# Minibinder design review: antibiotic biosynthesis monooxygenase from Algimonas

Target sequence: MYCIVYRFTLSQPSADTSARFIKTWSGITDYLKRECGALGSRLHQDDAGVFFAYAQWPSLAVFEASAEHDPKLDFVEMRLDWADLCEPSEVIFAGELLADLAGG

Starting binder sequence: PPPLSSEAVRRRRARLEKFLAKLLAWKRNMEDFLEEPSNGQGGSGGRSSPRIREVMRRVRRRLTQIERLIRAVRRILAELQ

Predicted starting complex, target first:
């Protein structure tokens, strides 16, 4: 399992833009699960209002192949909305999952 | 669903053109980053550190995604004409 942590900074932070960002990121995650083999994400926000997403993929190969996916119209619309809401994302961590120690 | 009105088409076209401009700017930034000699492309023996290779791989991947988005946006714009 290949895991990535993204950091997102909203261009104009507000309660409204935060709600729209959460909705847009949710749609992008759902699309990547359906169309590209993604395993989903967990979205977090820190005390300064900065968003972080922990995203999961079956492998590095699946993640890299997803860059070659031809986007459908709904994905283009979501990426358009994304570009209005936040700056380009930063990858702050990427690597293989060695052990899942959070299971109950 | 009903077809879009002429005003709705113009508004959608304007939004897509603005997005295309952003994508092209991001593409230029990624290309400039990949061409920067300080990133190990320019000549200290042709091999870079594992960390630098990973960063370059991520930038190339993002550039590929951006190029596919550009192509998709251009196709949609052509269909609106």
């Amino acid at each position: 399992m290949y895991c990535i942590v993204y950091r997102f900074t909203l261009s104009q932070p507000s309660a409204d833009t935060s709600a729209r960002f959460i909705k847009t990121w949710s749609g992008i995650t759902d699309y990547l699960k359906r169309e590209c083999g993604a395993l989903g994400s967990r979205l977090h926000q820190d005390d300064a209002g900065v968003f972080f997403a922990y995203a999961q993929w079956p492998s590095l190969a699946v993640f890299e192949a997803s860059a070659e996916h031809d986007p459908k119209l709904d994905f283009v619309e979501m990426r358009l909305d994304w570009a209005d809401l936040c700056e380009p994302s930063e990858v702050i961590f990427a690597g293989e999952l060695l052990a899942d120690l959070a299971g109950g | 669903p009903p077809p879009l009105s002429s005003e709705a088409v113009r508004r959608r076209r304007a939004r897509l053109e603005k997005f295309l401009a952003k994508l092209l700017a991001w593409k230029r930034n990624m290309e400039d980053f990949l061409e920067e000699p300080s990133n190990g492309q320019g000549g200290s023996g042709g091999r870079s550190s594992p960390r630098i290779r990973e960063v370059m791989r991520r930038v190339r991947r993002r550039l590929t995604q951006i190029e596919r988005l550009i192509r998709a946006v251009r196709r949609i714009l052509a269909e609106l004409q």

All structures here were computed, and every effect on binding was inferred from those models rather than measured.

## Target F63 and the helix around target L80

Step 1 changed R to L at position 58, in the binder's second helix. The way I see it, this was a predicted gain for binding. Binder R58 had only grazed target V91 and A94, whereas L58 packed against target F63. All of these target side chains are nonpolar, so a leucine probably suited the patch better than a long, charged arginine. This design became the incumbent.

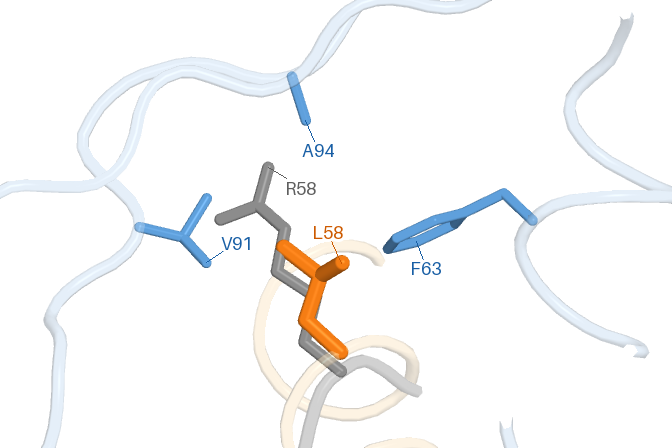
R to L at binder position 58, with the old side chain in gray, the new one in orange and target F63, V91 and A94 in blue. Only one of the repeated predictions is pictured each time, with dashes for its possible hydrogen bonds; a bond that most other predictions lack is treated as absent in the text.

Step 2 changed F to M at position 19, K to E at 22, Q to R at 65 and R to M at 68. The resulting complex was predicted to be far looser than the incumbent's. In the incumbent, binder F19 lay against target R79, L80 and A83, and binder K22 hydrogen-bonded to the backbone of target A83. On the second helix, Q65 touched target A67, and R68 engaged target E68 and D70. The variant could not be placed reliably, so no single mutation could be blamed.

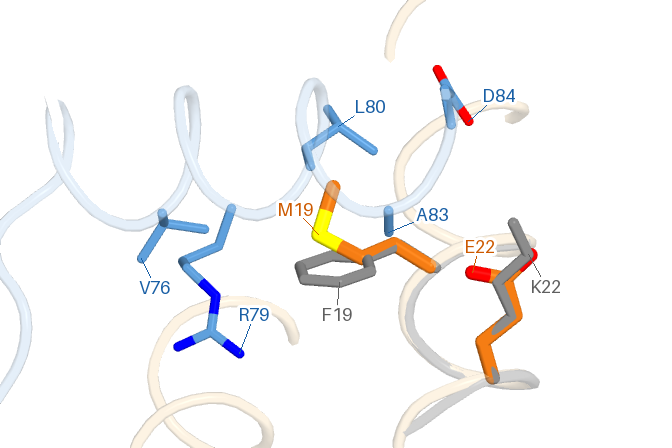
F to M at 19 and K to E at 22, laid onto the incumbent's pose near target R79, L80, A83 and D84.

Step 3 changed only F to L at position 19, in the first helix. Afterwards, the modelled binder held the target far more loosely than the incumbent did. The phenylalanine had spanned target R79, L80 and A83, but the leucine reached only L80. The broad ring seemed to cover this stretch of target helix more dependably than a smaller, branched side chain.

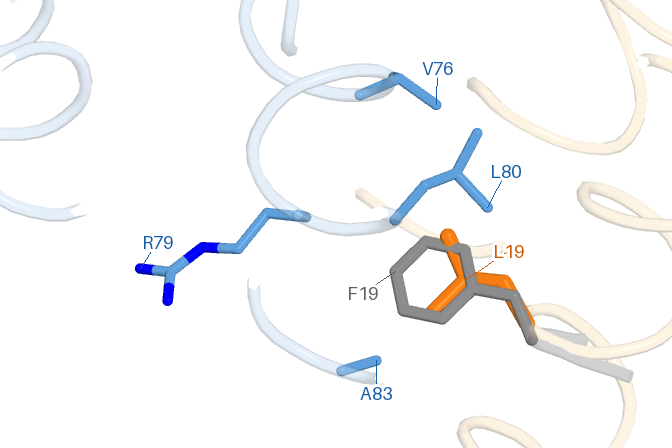
F to L at position 19, beside target V76, R79, L80 and A83.

Step 4 changed R to K at position 12, also in the first helix. I read this as a non-event for predicted binding, and the incumbent stayed. Binder R12 had formed a salt bridge with target E77, which the shorter lysine hardly reached, while binder R57 picked up packing against target E64. The bridge may have been worth little, as is common for ion pairs exposed to water.

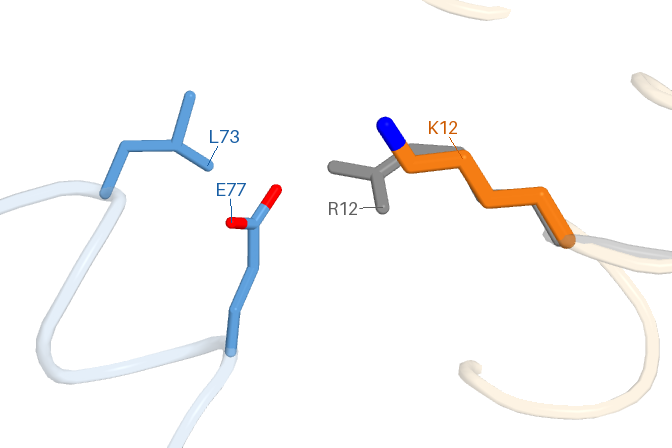
R to K at position 12, near target L73 and E77.

## The target's P71 loop and the surfaces on either side

Step 5 changed R to N at position 68. The predicted complex was no different in strength from the incumbent's, and the mutation was not kept. Binder R68 had packed on target E68, hydrogen-bonded to its backbone and paired with target D70. The asparagine instead bonded to the backbone of target A67 and packed on target P71. Despite the acidic neighbours, a neutral polar side chain apparently served as well.

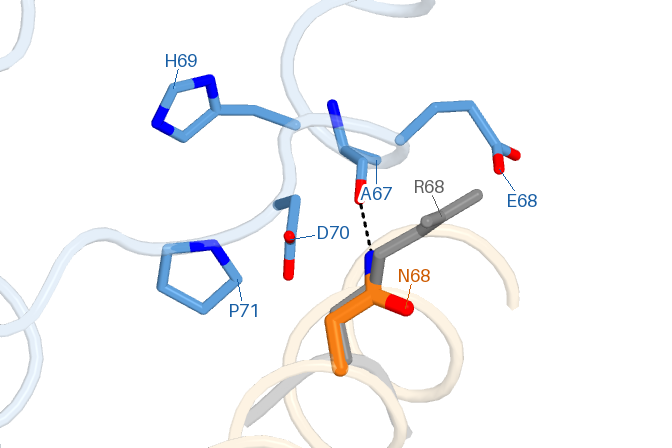
R to N at position 68, alongside target A67, E68, D70 and P71.

Step 6 changed E to I at position 54, L to V at 58, R to A at 62 and A to V at 72. With these, the binder was expected to hold on far more loosely than the incumbent. Packing looked fuller locally: binder I54 settled on target A94, V58 on target F63 and V91, and V72 on target P71 and V76. However, A62 could not make the arginine's hydrogen bonds to target S89, and binder I76 lost target L73 and V76. Those losses may have outweighed the added packing.

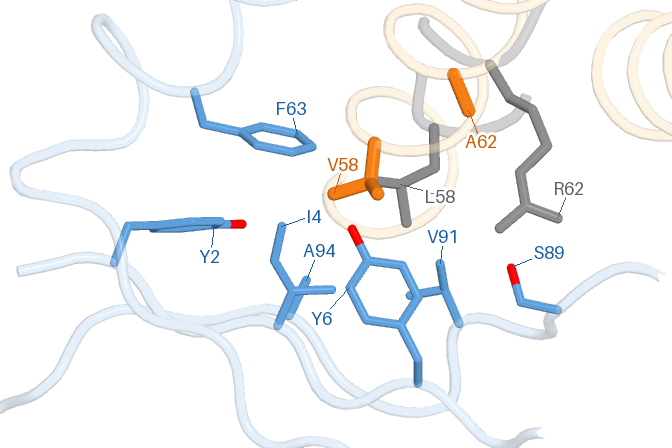
L to V at 58 and R to A at 62, facing target F63, S89, V91 and A94.

Step 7 changed F to I at position 19, T to Y at 64, R to K at 68 and I to F at 76. To my eye, this was a large predicted loss for binding. Besides replacing the phenylalanine, it put bulky rings where binder T64 had met target A67 and E68, and where binder I76 had met target L73 and V76. Crowding was plausible, but no trustworthy bound arrangement emerged to confirm it.

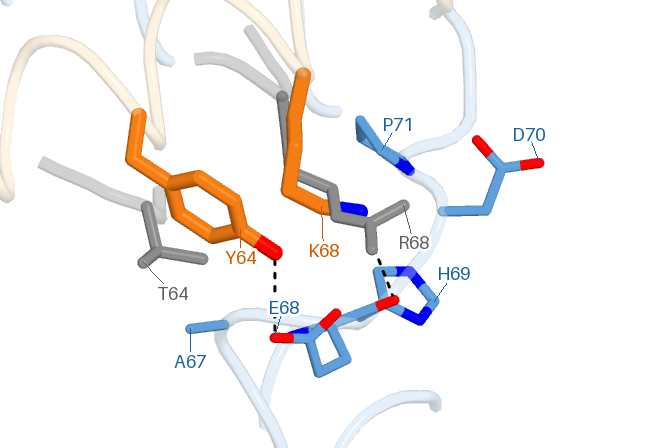
R to K at 68 and T to Y at 64, near target A67, E68, D70 and P71.

Step 8 changed R to E at position 15, L to F at 16, F to L at 19 and L to F at 58. The modelled complex was looser than the incumbent's. Binder E15 still packed on target L80 but lost the arginine's salt bridges to target D81 and D84, placing an acid near acids. Binder L19 again reached only target L80. There were additions too: binder F16 reached target V76, F58 reached target V91 and A94, and binder K18 and K22 paired with target D84. These may have softened the loss, though no mutation's share could be separated.

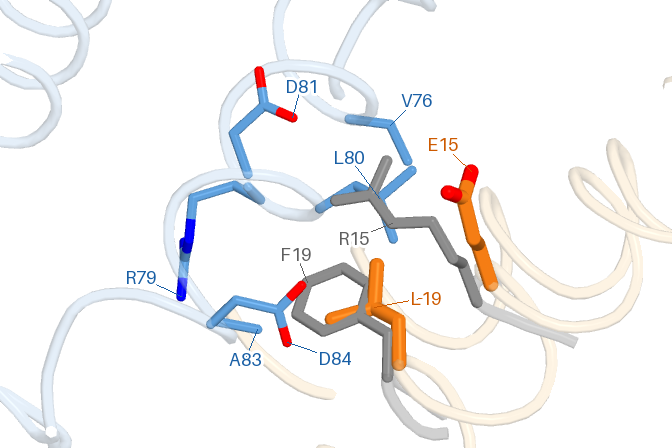
F to L at 19 and R to E at 15, opposite target R79, L80, D81, A83 and D84.

Step 9 changed A to Y at position 72, in the second helix. After it, the binder's predicted hold was far looser than the incumbent's. The alanine had sat just within reach of target P71 and V76, and the tyrosine variant found no convincing place on the target. The gap was probably too narrow for a large ring.

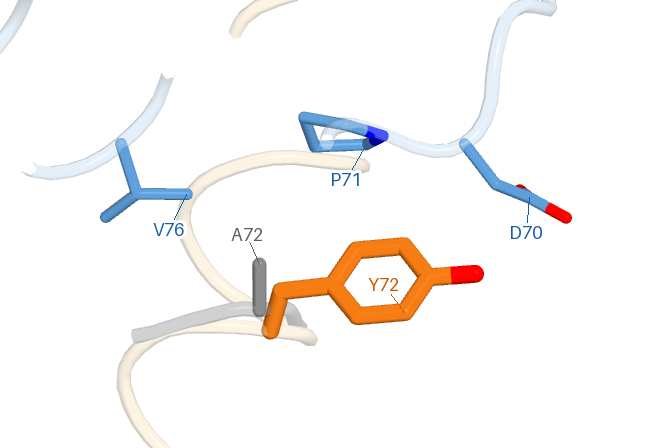
A to Y at position 72, next to target D70, P71 and V76.

## The binder's second helix and the target's P88–S89 loop

Step 10 changed F to L at position 19, R to P at 57, R to I at 61 and R to Q at 68. As I see it, predicted binding was unmoved, and the incumbent stayed. Binder P57 gave up the salt bridge to target E64. Binder I61 packed on target F63 and E64 without the arginine's hydrogen bonds, and Q68 kept only packing on target E68. This time binder L19 covered target R79, L80 and A83, while binder R15, K18 and K22 gained contacts along the same target helix. The first helix may have seated differently, making the cost of leucine depend on context.

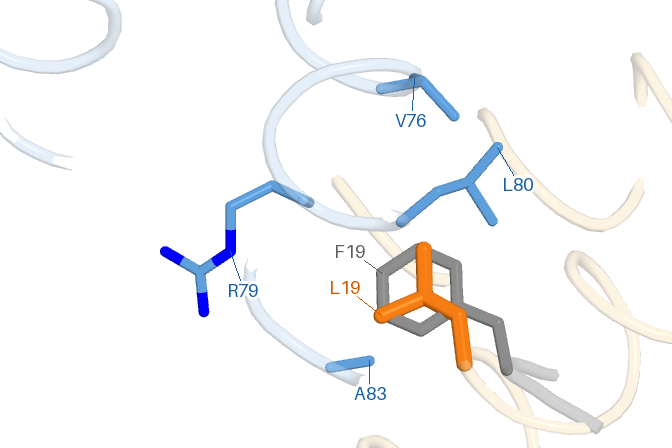
F to L at position 19, shown with target V76, R79, L80 and A83.

Step 11 changed L to Y at position 58, Q to I at 65, L to I at 69 and I to F at 76. The complex was computed to be far looser than with the incumbent. Binder Y58 packed on target V91 in place of F63. Binder I69 kept target R79 but lost the leucine's contacts with target P71 and F75. Binder I65 and F76 kept their predecessors' partners, which left positions 58 and 69 as the likelier suspects.

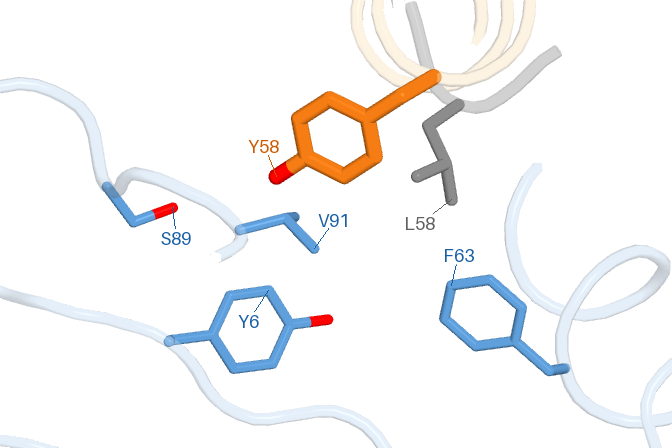
L to Y at position 58, among target Y6, F63, S89 and V91.

Step 12 changed R to L at position 62. The binder then held the target far more loosely in the model than the incumbent did. The arginine had hydrogen-bonded to both the side chain and backbone of target S89, whereas the leucine merely brushed target V91. Binder R61 also lost its hydrogen bonds to target F63 and S66. Unlike position 58, this site appeared to want a polar side chain.

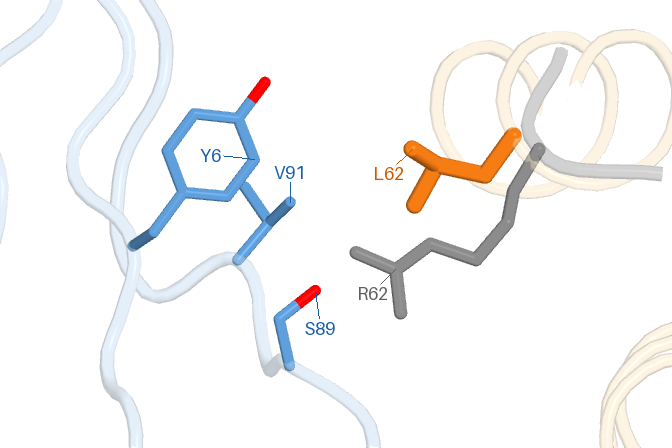
R to L at position 62, near target Y6, S89 and V91.

Step 13 changed E to K at position 67. I took this as neutral for predicted binding, and it was not carried forward. Neither side chain made lasting contact with the target, which probably explained why reversing the charge mattered so little. The salt bridge from binder R57 to target E64 disappeared at no evident cost.

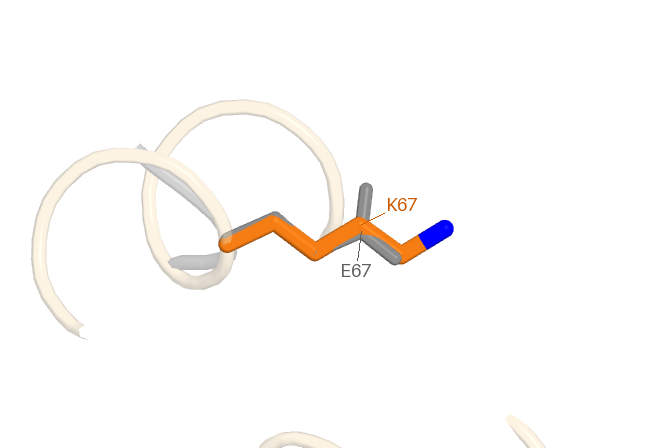
E to K at position 67, with no target residue close enough to be drawn.

Step 14 changed W to Y at position 26, in the first helix. The predicted complex was about as tight as the incumbent's, which remained in place. Both rings packed on target P88. Proline stacks readily against aromatic faces, and the smaller ring was apparently enough. Binder R57 again lost its bridge to target E64.

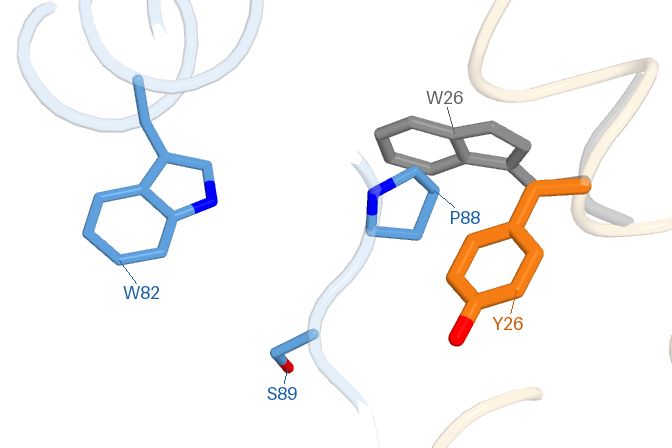
W to Y at position 26, beside target W82, P88 and S89.

## Around target A67 and R79

Step 15 changed R to Q at position 61, R to E at 62, Q to A at 65 and R to K at 68. After these mutations, the binder was expected to hold on about as tightly as the incumbent, and they were not kept. Binder Q61 hydrogen-bonded to the backbone of target F63 and E64, A65 still packed on target A67, and K68 preserved the arginine's contacts while adding target P71. Binder E62 lost target S89 and only skimmed target R79. The S89 bonds were thus dispensable in this combination, perhaps because the new contacts compensated.

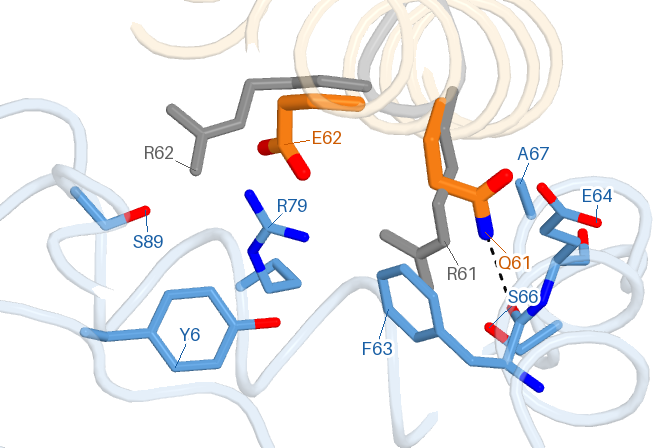
R to Q at 61 and R to E at 62, with target F63, E64, A67, R79 and S89.

Step 16 changed L to V at position 69. In my reading, this was a predicted loss for binding. The leucine had packed among target P71, F75 and R79, while the valine scarcely touched P71. Both are nonpolar, so the shorter reach was the likely problem.

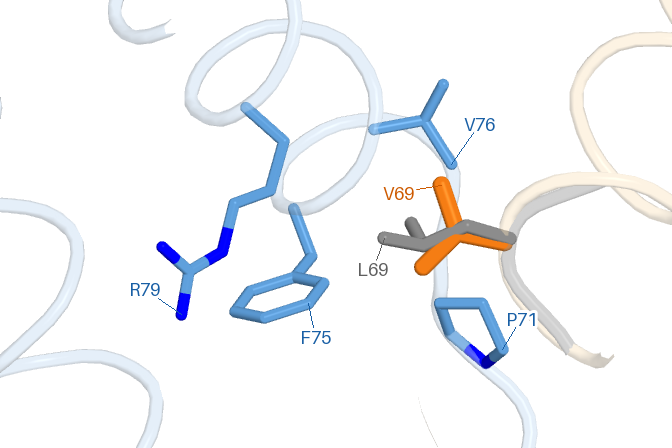
L to V at position 69, facing target P71, F75, V76 and R79.

Step 17 changed S to P at position 6, F to L at 19, R to A at 62 and R to K at 68. The modelled complex was far looser than the incumbent's. Binder position 6 had no steady contact before or after, L19 kept the phenylalanine's partners, and K68 still engaged target E68 and D70. Binder A62 lost target S89, and binder I76 lost target L73. The result echoed step 6, which also carried A62, but neither step isolated it.

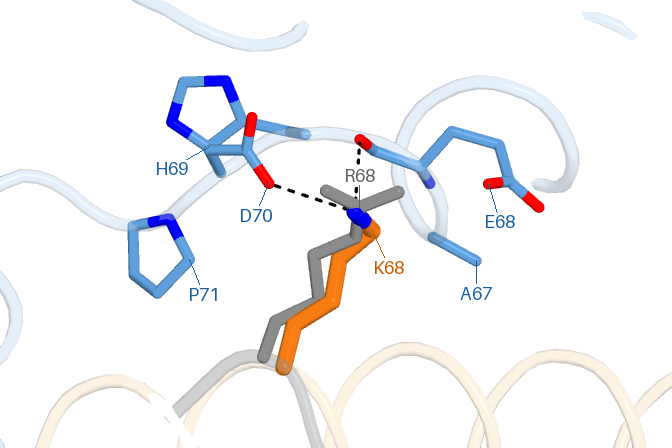
R to K at position 68, beside target E68, H69, D70 and P71.

Step 18 changed R to Y at position 12, E to H at 54, R to Q at 61 and Q to A at 65. Afterwards, the binder was predicted to hold on more tightly than the incumbent. Binder Y12 replaced the salt bridge to target E77 with a hydrogen bond. Binder H54 packed on target A94 and bonded to its backbone, where the glutamate had hardly touched. Binder Q61 lost the bond to target S66 but kept the one to F63 and added packing on E64, while A65 stayed on target A67. Binder L58 shifted from target F63 to A94, and binder R57 gained target L60. A closer fit around target A94 was a plausible cause, but the credit belonged to the set, which was carried forward as the new incumbent.

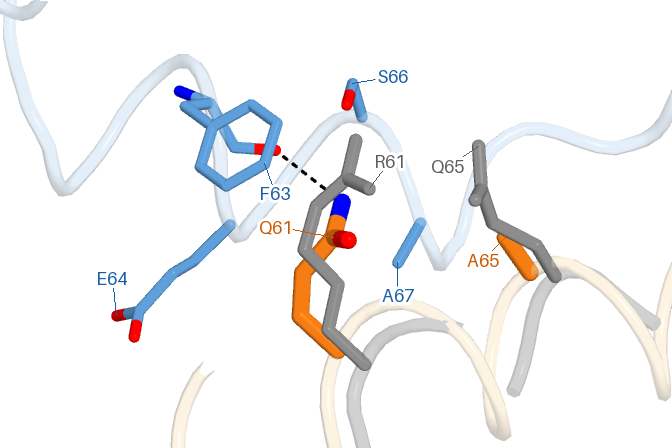
R to Q at 61 and Q to A at 65, against target F63, E64, S66 and A67.

Step 19 changed L to A at position 16, F to Y at 19, R to Y at 57 and A to K at 65. I judged this a large predicted loss against the incumbent. Binder L16 and F19 had both packed on target L80, binder R57 had met target L60 and E64, and binder A65 had rested on target A67. Shrinking one of L80's partners and adding a hydroxyl to another could have spoiled that patch, but the model gave no dependable placement to check.

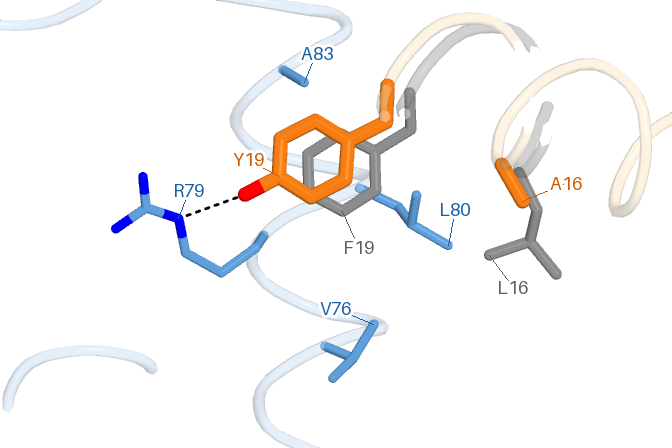
F to Y at 19 and L to A at 16, near target V76, R79, L80 and A83.

## What the target wants from a binder

The best design came from step 18. It combined R to L at position 58 with the mutations at 12, 54, 61 and 65, and was confidently modelled on the target, with far better predicted binding than the starting design.

Final binder sequence: PPPLSSEAVRRYRARLEKFLAKLLAWKRNMEDFLEEPSNGQGGSGGRSSPRIRHVMRLVRQRLTAIERLIRAVRRILAELQ

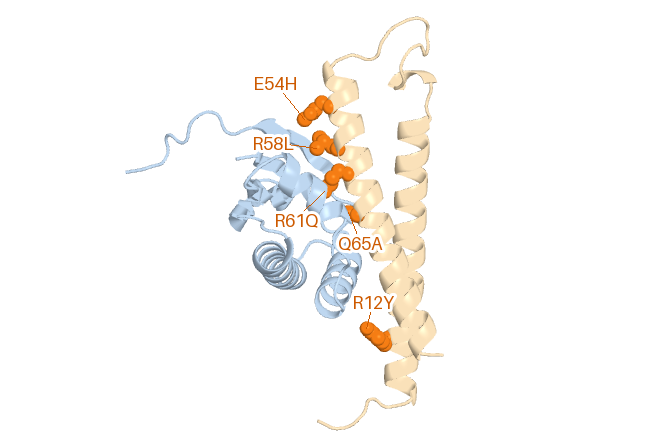
The whole final complex, with the target in pale blue, the binder in pale orange and the side chains that differ from the start as orange spheres.

On the binder's first helix, the predictions favored covering target L80 with nonpolar side chains, most dependably with F at position 19, supported by L16. Binder R15 complemented target D81 and D84, and either W or Y at 26 served against target P88.

On the second helix, they favored L at 58 for the nonpolar patch of target F63, V91 and A94, R at 62 for hydrogen bonds to target S89, and the reach of L at 69 toward target R79. Position 72 appeared to need a small residue, with I76 packing nearby on target L73 and V76. Binder Y12, H54, Q61 and A65 were favored as a group, while the charges at 12, 57, 67 and 68 seemed negotiable.

The predictions argued most directly against L at 62, V at 69, Y at 72 and, without compensating changes, L at 19. Alanine at 62 and an acid at 15 also looked unfavorable, although they were tried only alongside other mutations.